# Nanobody replacements against a GyrI-like domain

The target was a GyrI-like domain-containing protein from Bacillota.

Target sequence: MYFETIPAENCVEILHIGAYDDEPISFQKMDLFAKETNVKRSKNYHREIYLNNENRVSKDKLKTILYYPIE

Starting nanobody, numbered sequentially along the chain: QVQLVESGGGSVQAGGSLRLSCAASGSISSDYVMAWFRQAPGKGREGVAVIIGNTRYADAVKGRFTISQDNAKNTLYLQMNSLKPEDTAMYYCAANKDGVVLHGSNFYTAMDYWGQGTQVTVSS

A model of the two together, with the target as the first chain:
């Protein structure tokens, strides 16, 4: 098992637990957090890292890292 | 309200090992993100390791430090091996209730709760 590095890029990140269709809930949390901490999202895209998949776990146990860049 | 208490700091010669513990009490839940930070004299507070789905490490400690969490005991650990004088710092446990992490220059501003810190001193 390799270790991952703390990103040098300025970004907001959350662990989304649940179905992919529920990701807007996690993005709402990220956006609120960004507003409360006075950071500004710099791009309209986001990235996803899938930690497991639907073939192995039920939808309510899916784990996906979501993040987007900030200024 | 969450309280974080670090322990396990101390003095060690270069090449040695220490294991830091952070006991969390109060209304902590599995949604909290927990992390270790450190601050050397005259420097800013920097992220060392974080668990958010997976483990993440600062470049300077990768391969030498291991972060882990025991949810049954609400305890966060940092196993520090192959310690160097450059690792000398006050080490802080921190937590964020929203499950959201900032990376880059704003990393520490995301944390809601902080421990008082435990000193690690590595002599050459």
């Amino acid at each position: 098992m390799y270790f991952e590095t703390i990103p040098a890029e300025n970004c907001v990140e959350i662990l989304h637990i649940g179905a992919y269709d529920d990701e807007p809930i996690s993005f709402q949390k990220m956006d609120l957090f960004a507003k409360e901490t006075n950071v500004k999202r710099s791009k309209n895209y986001h990235r996803e890292i899938y930690l497991n998949n639907e073939n192995r776990v039920s939808k309510d146990k899916l784990k996906t890292i979501l993040y987007y860049p900030i200024e | 309200q969450v309280q974080l208490v670090e322990s396990g700091g101390g003095s060690v010669q270069a090449g040695g090992s220490l294991r830091l513990s952070c006991a969390a009490s109060g209304s902590i839940s599995s949604d909290y993100v927990m992390a270790w930070f450190r601050q050397a004299p005259g420097k800013g507070r920097e992220g060392v390791a974080v668990i958010i789905g997976n483990t993440r490490y600062a470049d300077a400690v990768k391969g030498r430090f291991t972060i882990s969490q025991d949810n049954a005991k609400n305890t966060l650990y940092l196993q520090m091996n192959s310690l160097k004088p450059e690792d000398t710092a006050m080490y802080y446990c921190a937590a964020n209730k929203d499950g959201v992490v900032l990376h880059g220059s704003n990393f520490y501003t995301a944390m809601d709760y902080w421990g008082q810190g435990t000193q690690v001193t590595v002599s050459s």

All structures and binding effects here are model predictions, and experiments might show something different.

## CDR2 and the CDR3 loop

In this model, changing the binder's valine 50 to isoleucine appeared to leave it no better or worse at binding. Neither side chain at this CDR2 position touched the target consistently, so the extra carbon probably had little to act on. The starting sequence remained the template, the best design so far and the base for the next.

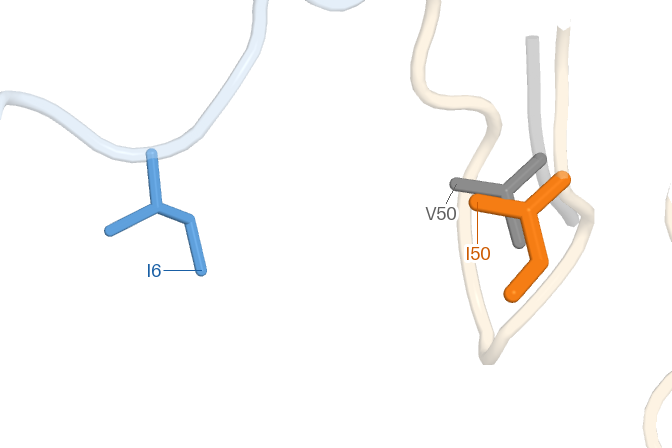
Valine 50 to isoleucine near the target's Ile6, with the old side chain gray, the new one orange and target residues blue. In every panel, a dashed line is a polar contact in that particular model; the description keeps to bonds found in a majority of the models.

For the valine 100 to leucine design, in CDR3, predicted affinity improved greatly. Valine had rested against the target's strand residue Ile14 and helix residue Phe33. Leucine kept both and reached Met30, suggesting that its longer side chain filled this hydrophobic patch better. The binder's Gly99 also gained a backbone hydrogen bond to the target's Leu15. This design became the template.

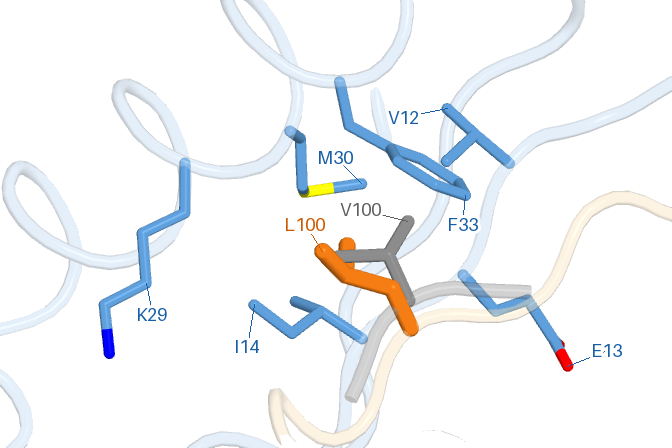
Valine 100 to leucine, with the target's Ile14, Met30 and Phe33.

Leucine 100 to valine, glycine 104 to proline and serine 105 to glycine together gave a probable large impairment. The model could not place the binder reliably. Undoing the leucine was a plausible cause, but the other replacements, at positions that had only grazed the target's Asn10, could also have altered the loop's shape.

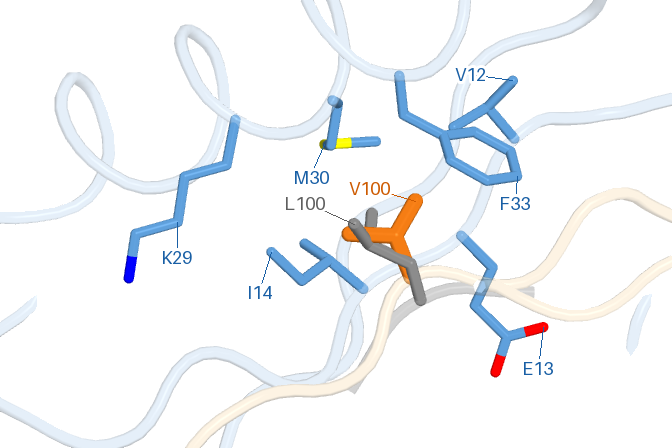
Leucine 100 to valine, with the target's Ile14, Met30 and Phe33.

Relative to the template, serine 30 to aspartate, histidine 103 to tyrosine and glycine 104 to proline seemed to favor complex formation. In CDR1, Asp30 swapped a glancing contact with the target's Leu15 for a salt bridge to its Lys63. Tyr103 kept histidine's contacts with the target's Ile6, Pro7, Cys11 and Glu13, including the backbone bond to Cys11, but lacked the hydrogen bond to Glu13. Pro104 settled against the target's Ala8 and Asn10. No replacement could be credited alone, and all were carried forward.

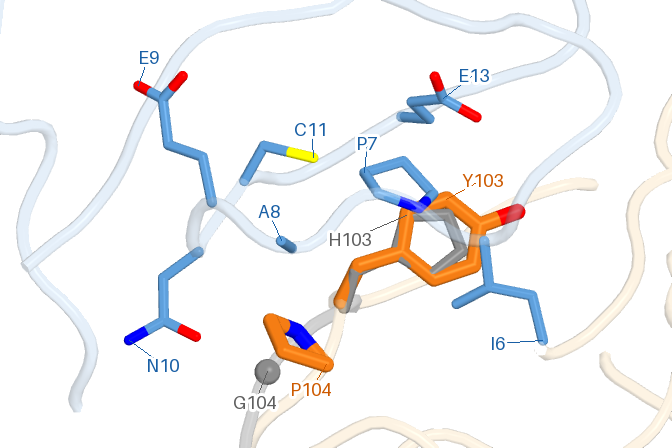
Histidine 103 to tyrosine and glycine 104 to proline, with the target's Ile6, Pro7, Asn10, Cys11 and Glu13.

Isoleucine 52 to tyrosine, leucine 100 to tryptophan and proline 104 to isoleucine appeared, in the model, to leave a much poorer binder. No dependable binding mode emerged. Ile52 in CDR2 had lain along the target's Glu13, Ile14 and Leu15, and large rings there and at binder position 100 may have crowded the strand.

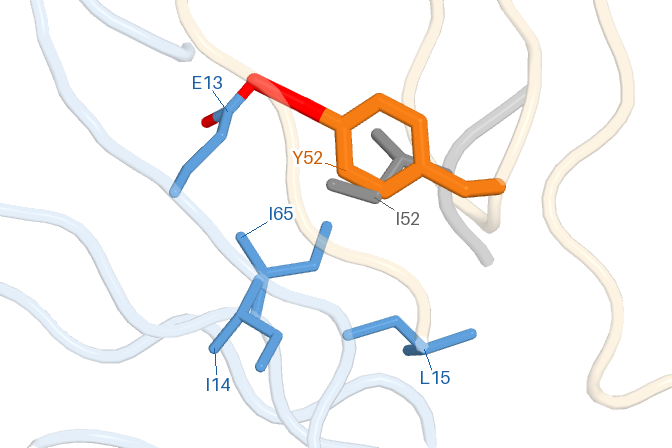
Isoleucine 52 to tyrosine, with the target's Glu13, Ile14, Leu15 and Ile65.

With alanine 58 to threonine, valine 101 to isoleucine and serine 105 to leucine, computed affinity improved. Leu105 traded serine's hydrogen bonds to the target's Asn10 for hydrophobic contact with its Ile6. Ile101 kept the backbone bond to the target's Glu13, and Thr58, like alanine, only skimmed the target's Ile6. The binder's Tyr103 also gained a hydrogen bond to Glu13. The contributions could not be separated, and this design became the template.

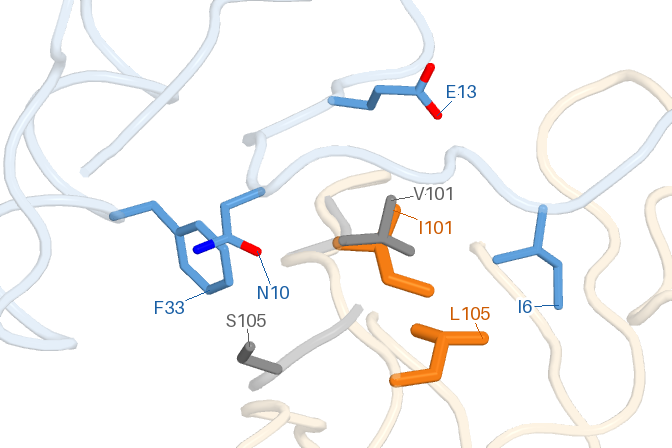
Valine 101 to isoleucine and serine 105 to leucine, with the target's Ile6, Asn10 and Glu13.

## CDR3 around the target's Cys11 and Glu13

Tyrosine 103 to phenylalanine was a probable large impairment. The ring kept its neighbors and the backbone bond to the target's Cys11, but without the hydroxyl, the hydrogen bond to the target's Glu13 was gone. The binder's Asn54 and Lys62 also lost contact with the target's Leu51 and Phe3, respectively. The hydroxyl therefore seemed important in this template, although tyrosine had first entered without that bond.

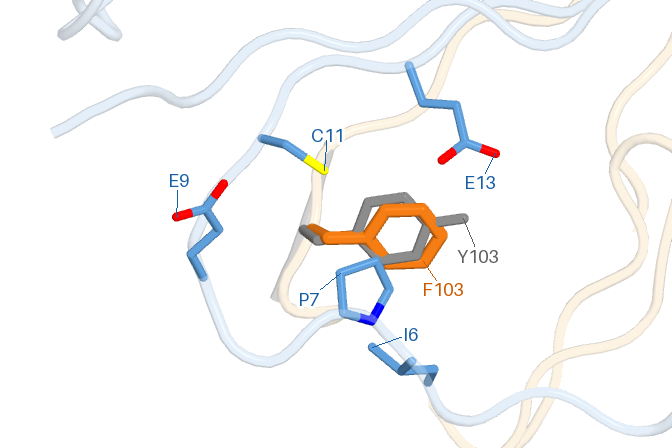
Tyrosine 103 to phenylalanine, with the target's Ile6, Pro7, Cys11 and Glu13.

Aspartate 31 to threonine, tyrosine 57 to phenylalanine and tyrosine 103 to phenylalanine seemed to strongly disfavor the modelled complex. Phe103 again lacked the bond to the target's Glu13. Thr31 made weaker contact with the target's Ile17, and Phe57 lost tyrosine's backbone bonds to the target's Glu4 and Ile6. Since Phe103 had been so costly alone, the other replacements were hard to judge.

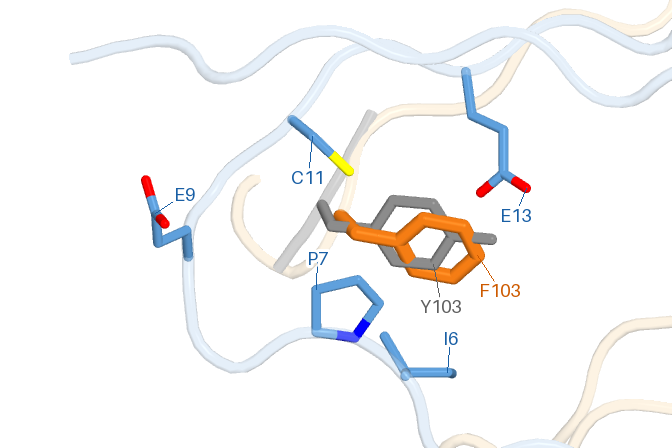
Tyrosine 103 to phenylalanine, with the target's Ile6, Cys11 and Glu13.

In this model, leucine 100 to lysine, leucine 102 to phenylalanine and tyrosine 103 to arginine appeared to make binding far worse. The binder's placement was uncertain. Lysine would have brought a charge into a hydrophobic patch, while phenylalanine may have fitted poorly where Leu102 had met the target's Phe33, Val39 and Ile70. Any attraction between arginine and the target's Glu13 did not rescue the design.

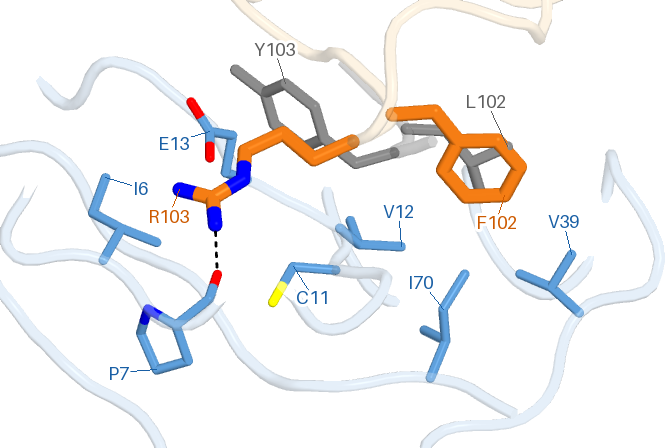
Tyrosine 103 to arginine and leucine 102 to phenylalanine, with the target's Glu13, Val39 and Ile70.

For glycine 53 to proline, leucine 100 to lysine and tyrosine 103 to histidine, predicted affinity declined sharply. Again, no trustworthy complex emerged. Histidine had worked in earlier templates, so suspicion fell more on the lysine, or on proline restricting CDR2 near the target's Leu15 and Leu51.

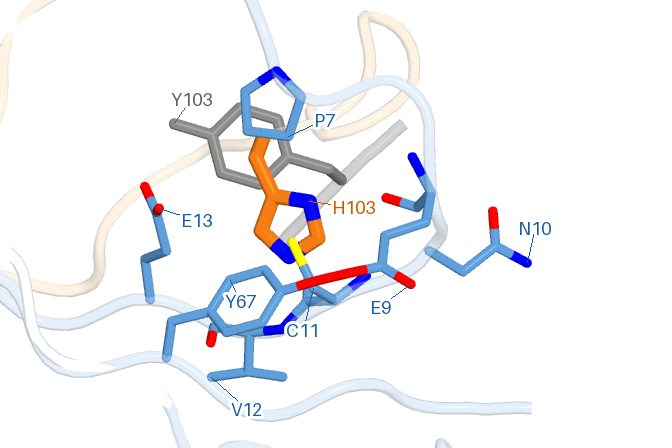
Tyrosine 103 to histidine, with the variant laid onto the earlier design's pose, beside the target's Pro7, Cys11 and Glu13.

## The target's N-terminal segment, strand and helix

Arginine 56 to tyrosine, isoleucine 101 to leucine and leucine 102 to isoleucine amounted to a probable large impairment. Tyr56 in CDR2 touched the target's Thr5 and Ile6 but could not replace arginine's salt bridge to its Glu13. Leu101 preserved the backbone bond to that glutamate. Ile102 kept the target's Phe33 but exchanged Val39 and Ile70 for Thr37. Either the lost charge pair or the shifted packing could have been responsible.

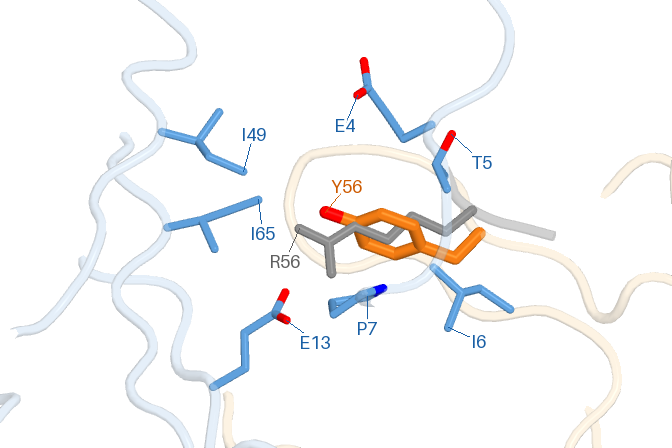
Arginine 56 to tyrosine, with the target's Thr5, Ile6 and Glu13.

Compared with the template, aspartate 98 to tryptophan, glycine 99 to isoleucine and isoleucine 101 to phenylalanine seemed to heavily disfavor the complex. The model found no convincing arrangement. Gly99 and Ile101 had paired through their backbones with the target's Leu15 and Glu13, and added bulk along this stretch may have obstructed that pairing.

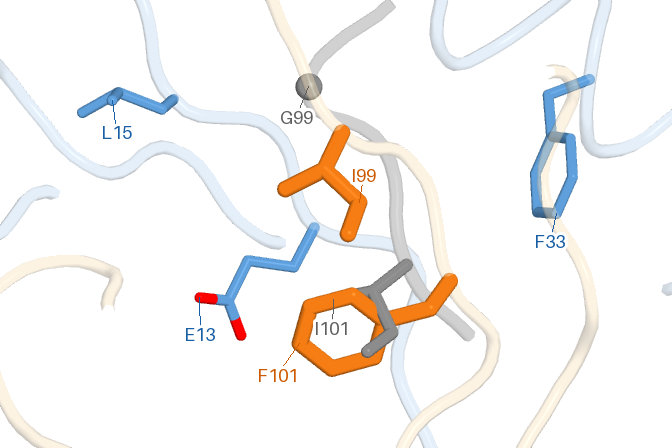
Isoleucine 101 to phenylalanine and glycine 99 to isoleucine, with the target's Glu13, Leu15 and Phe33.

Arginine 56 to threonine, leucine 102 to isoleucine and alanine 110 to arginine appeared to leave modelled binding much weaker. Thr56 made backbone bonds to the target's Tyr2 and Glu4, but the salt bridge was lost, and the binder's Ile52 slipped off the target's Glu13, Ile14 and Ile65. Ile102 again missed the target's Val39 and Ile70, while Arg110 in CDR3 touched the target's Thr37 instead of Phe33. Positions 56 and 102 had again changed together, so their effects stayed entangled.

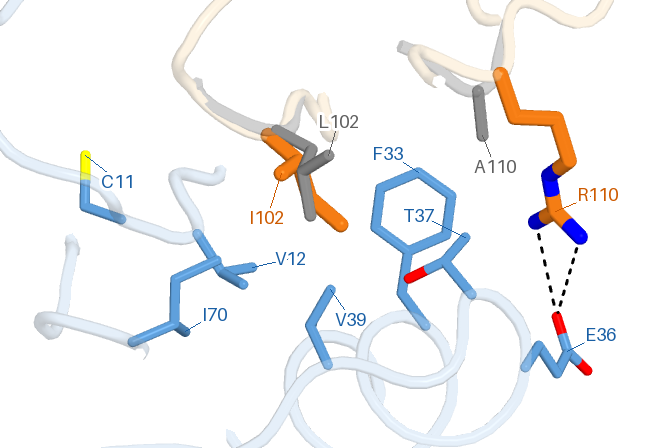
Leucine 102 to isoleucine and alanine 110 to arginine, with the target's Phe33, Thr37, Val39 and Ile70.

For the proline 104 to leucine design, expected affinity fell steeply. Leucine still touched the target's Asn10, but the neighboring Leu105 lost the target's Ile6. Proline's constrained backbone had probably helped hold this part of CDR3 in position.

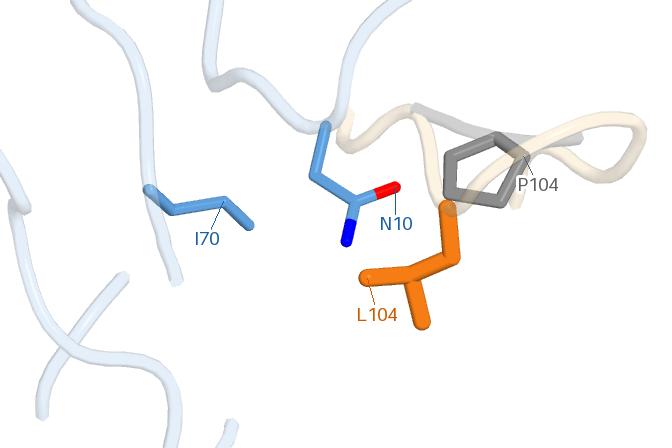
Proline 104 to leucine, with the target's Asn10 and Ile70.

Threonine 58 to tyrosine, aspartate 98 to serine and alanine 110 to serine produced a probable large impairment. Tyr58 made fuller contact with the target's Ile6, and Ser98, like aspartate, only brushed its Ile14. Ser110 lost the target's Phe33, the binder's Asn54 left the target's Leu51, and framework Lys62 lost its hydrogen bond to the target's Thr5. These modest changes did not clearly explain so large a drop.

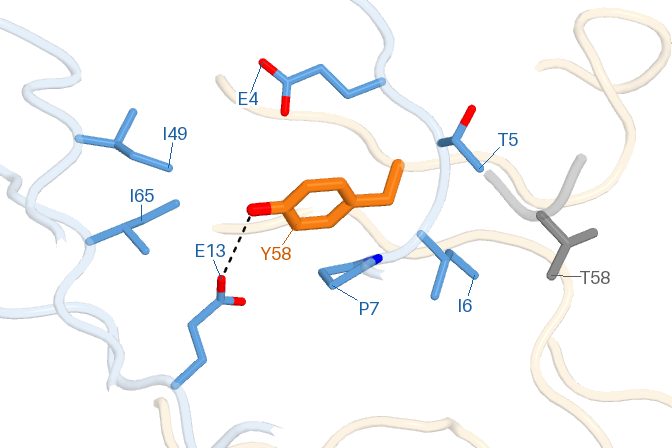
Threonine 58 to tyrosine, with the old binder laid onto the new pose, beside the target's Thr5, Ile6 and Pro7.

Relative to the template, threonine 58 to asparagine, leucine 100 to tyrosine and isoleucine 101 to histidine seemed to strongly disfavor complex formation. The binder could not be positioned with confidence. Tyrosine may have been too bulky and polar for leucine's hydrophobic site, though it was never tested alone.

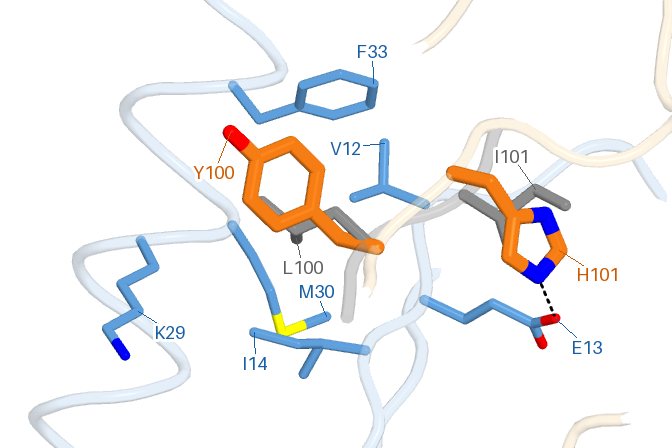
Leucine 100 to tyrosine and isoleucine 101 to histidine, with the target's Glu13, Ile14, Met30 and Phe33.

## The interface as a whole

The best design was the sixth, carrying Asp30, Thr58, Leu100, Ile101, Tyr103, Pro104 and Leu105. It was predicted to bind far better than the starting nanobody, with a confidently modelled interface.

Final sequence: QVQLVESGGGSVQAGGSLRLSCAASGSISDDYVMAWFRQAPGKGREGVAVIIGNTRYTDAVKGRFTISQDNAKNTLYLQMNSLKPEDTAMYYCAANKDGLILYPLNFYTAMDYWGQGTQVTVSS

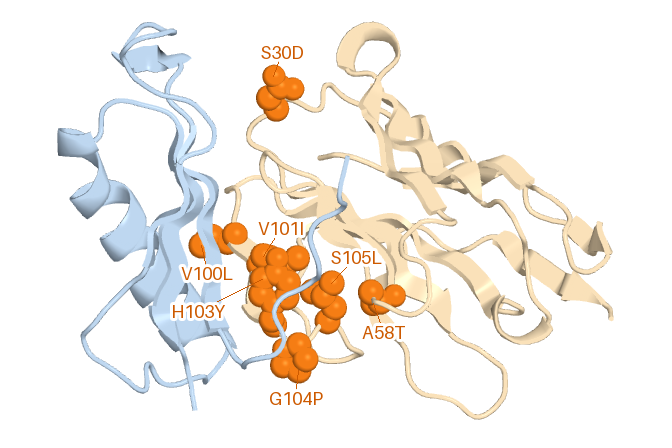
The whole final complex, with the target pale blue, the binder pale orange and side chains that differ from the start as orange spheres.

The predictions favored a CDR3 that paired with the target's strand through the backbones of Gly99, Ile101 and Tyr103. The clearest side-chain preferences were leucine at binder position 100 for the target's Ile14, Met30 and Phe33, tyrosine at 103 with its hydroxyl available to the target's Glu13, and proline at 104.

With less direct support, since they only changed in combination, the predictions also favored the binder's Leu102 against the target's Phe33, Val39 and Ile70, Leu105 against its Ile6, and Ile52 along its strand. The same went for salt bridges from the binder's Arg56 and Asp30 to the target's Glu13 and Lys63, respectively.

The clearest things to avoid were removing the Tyr103 hydroxyl and replacing Pro104 with leucine. Designs with a charge or large ring at binder position 100, aromatic residues at 101, or no arginine at 56 also fared poorly in the model, though always alongside other replacements.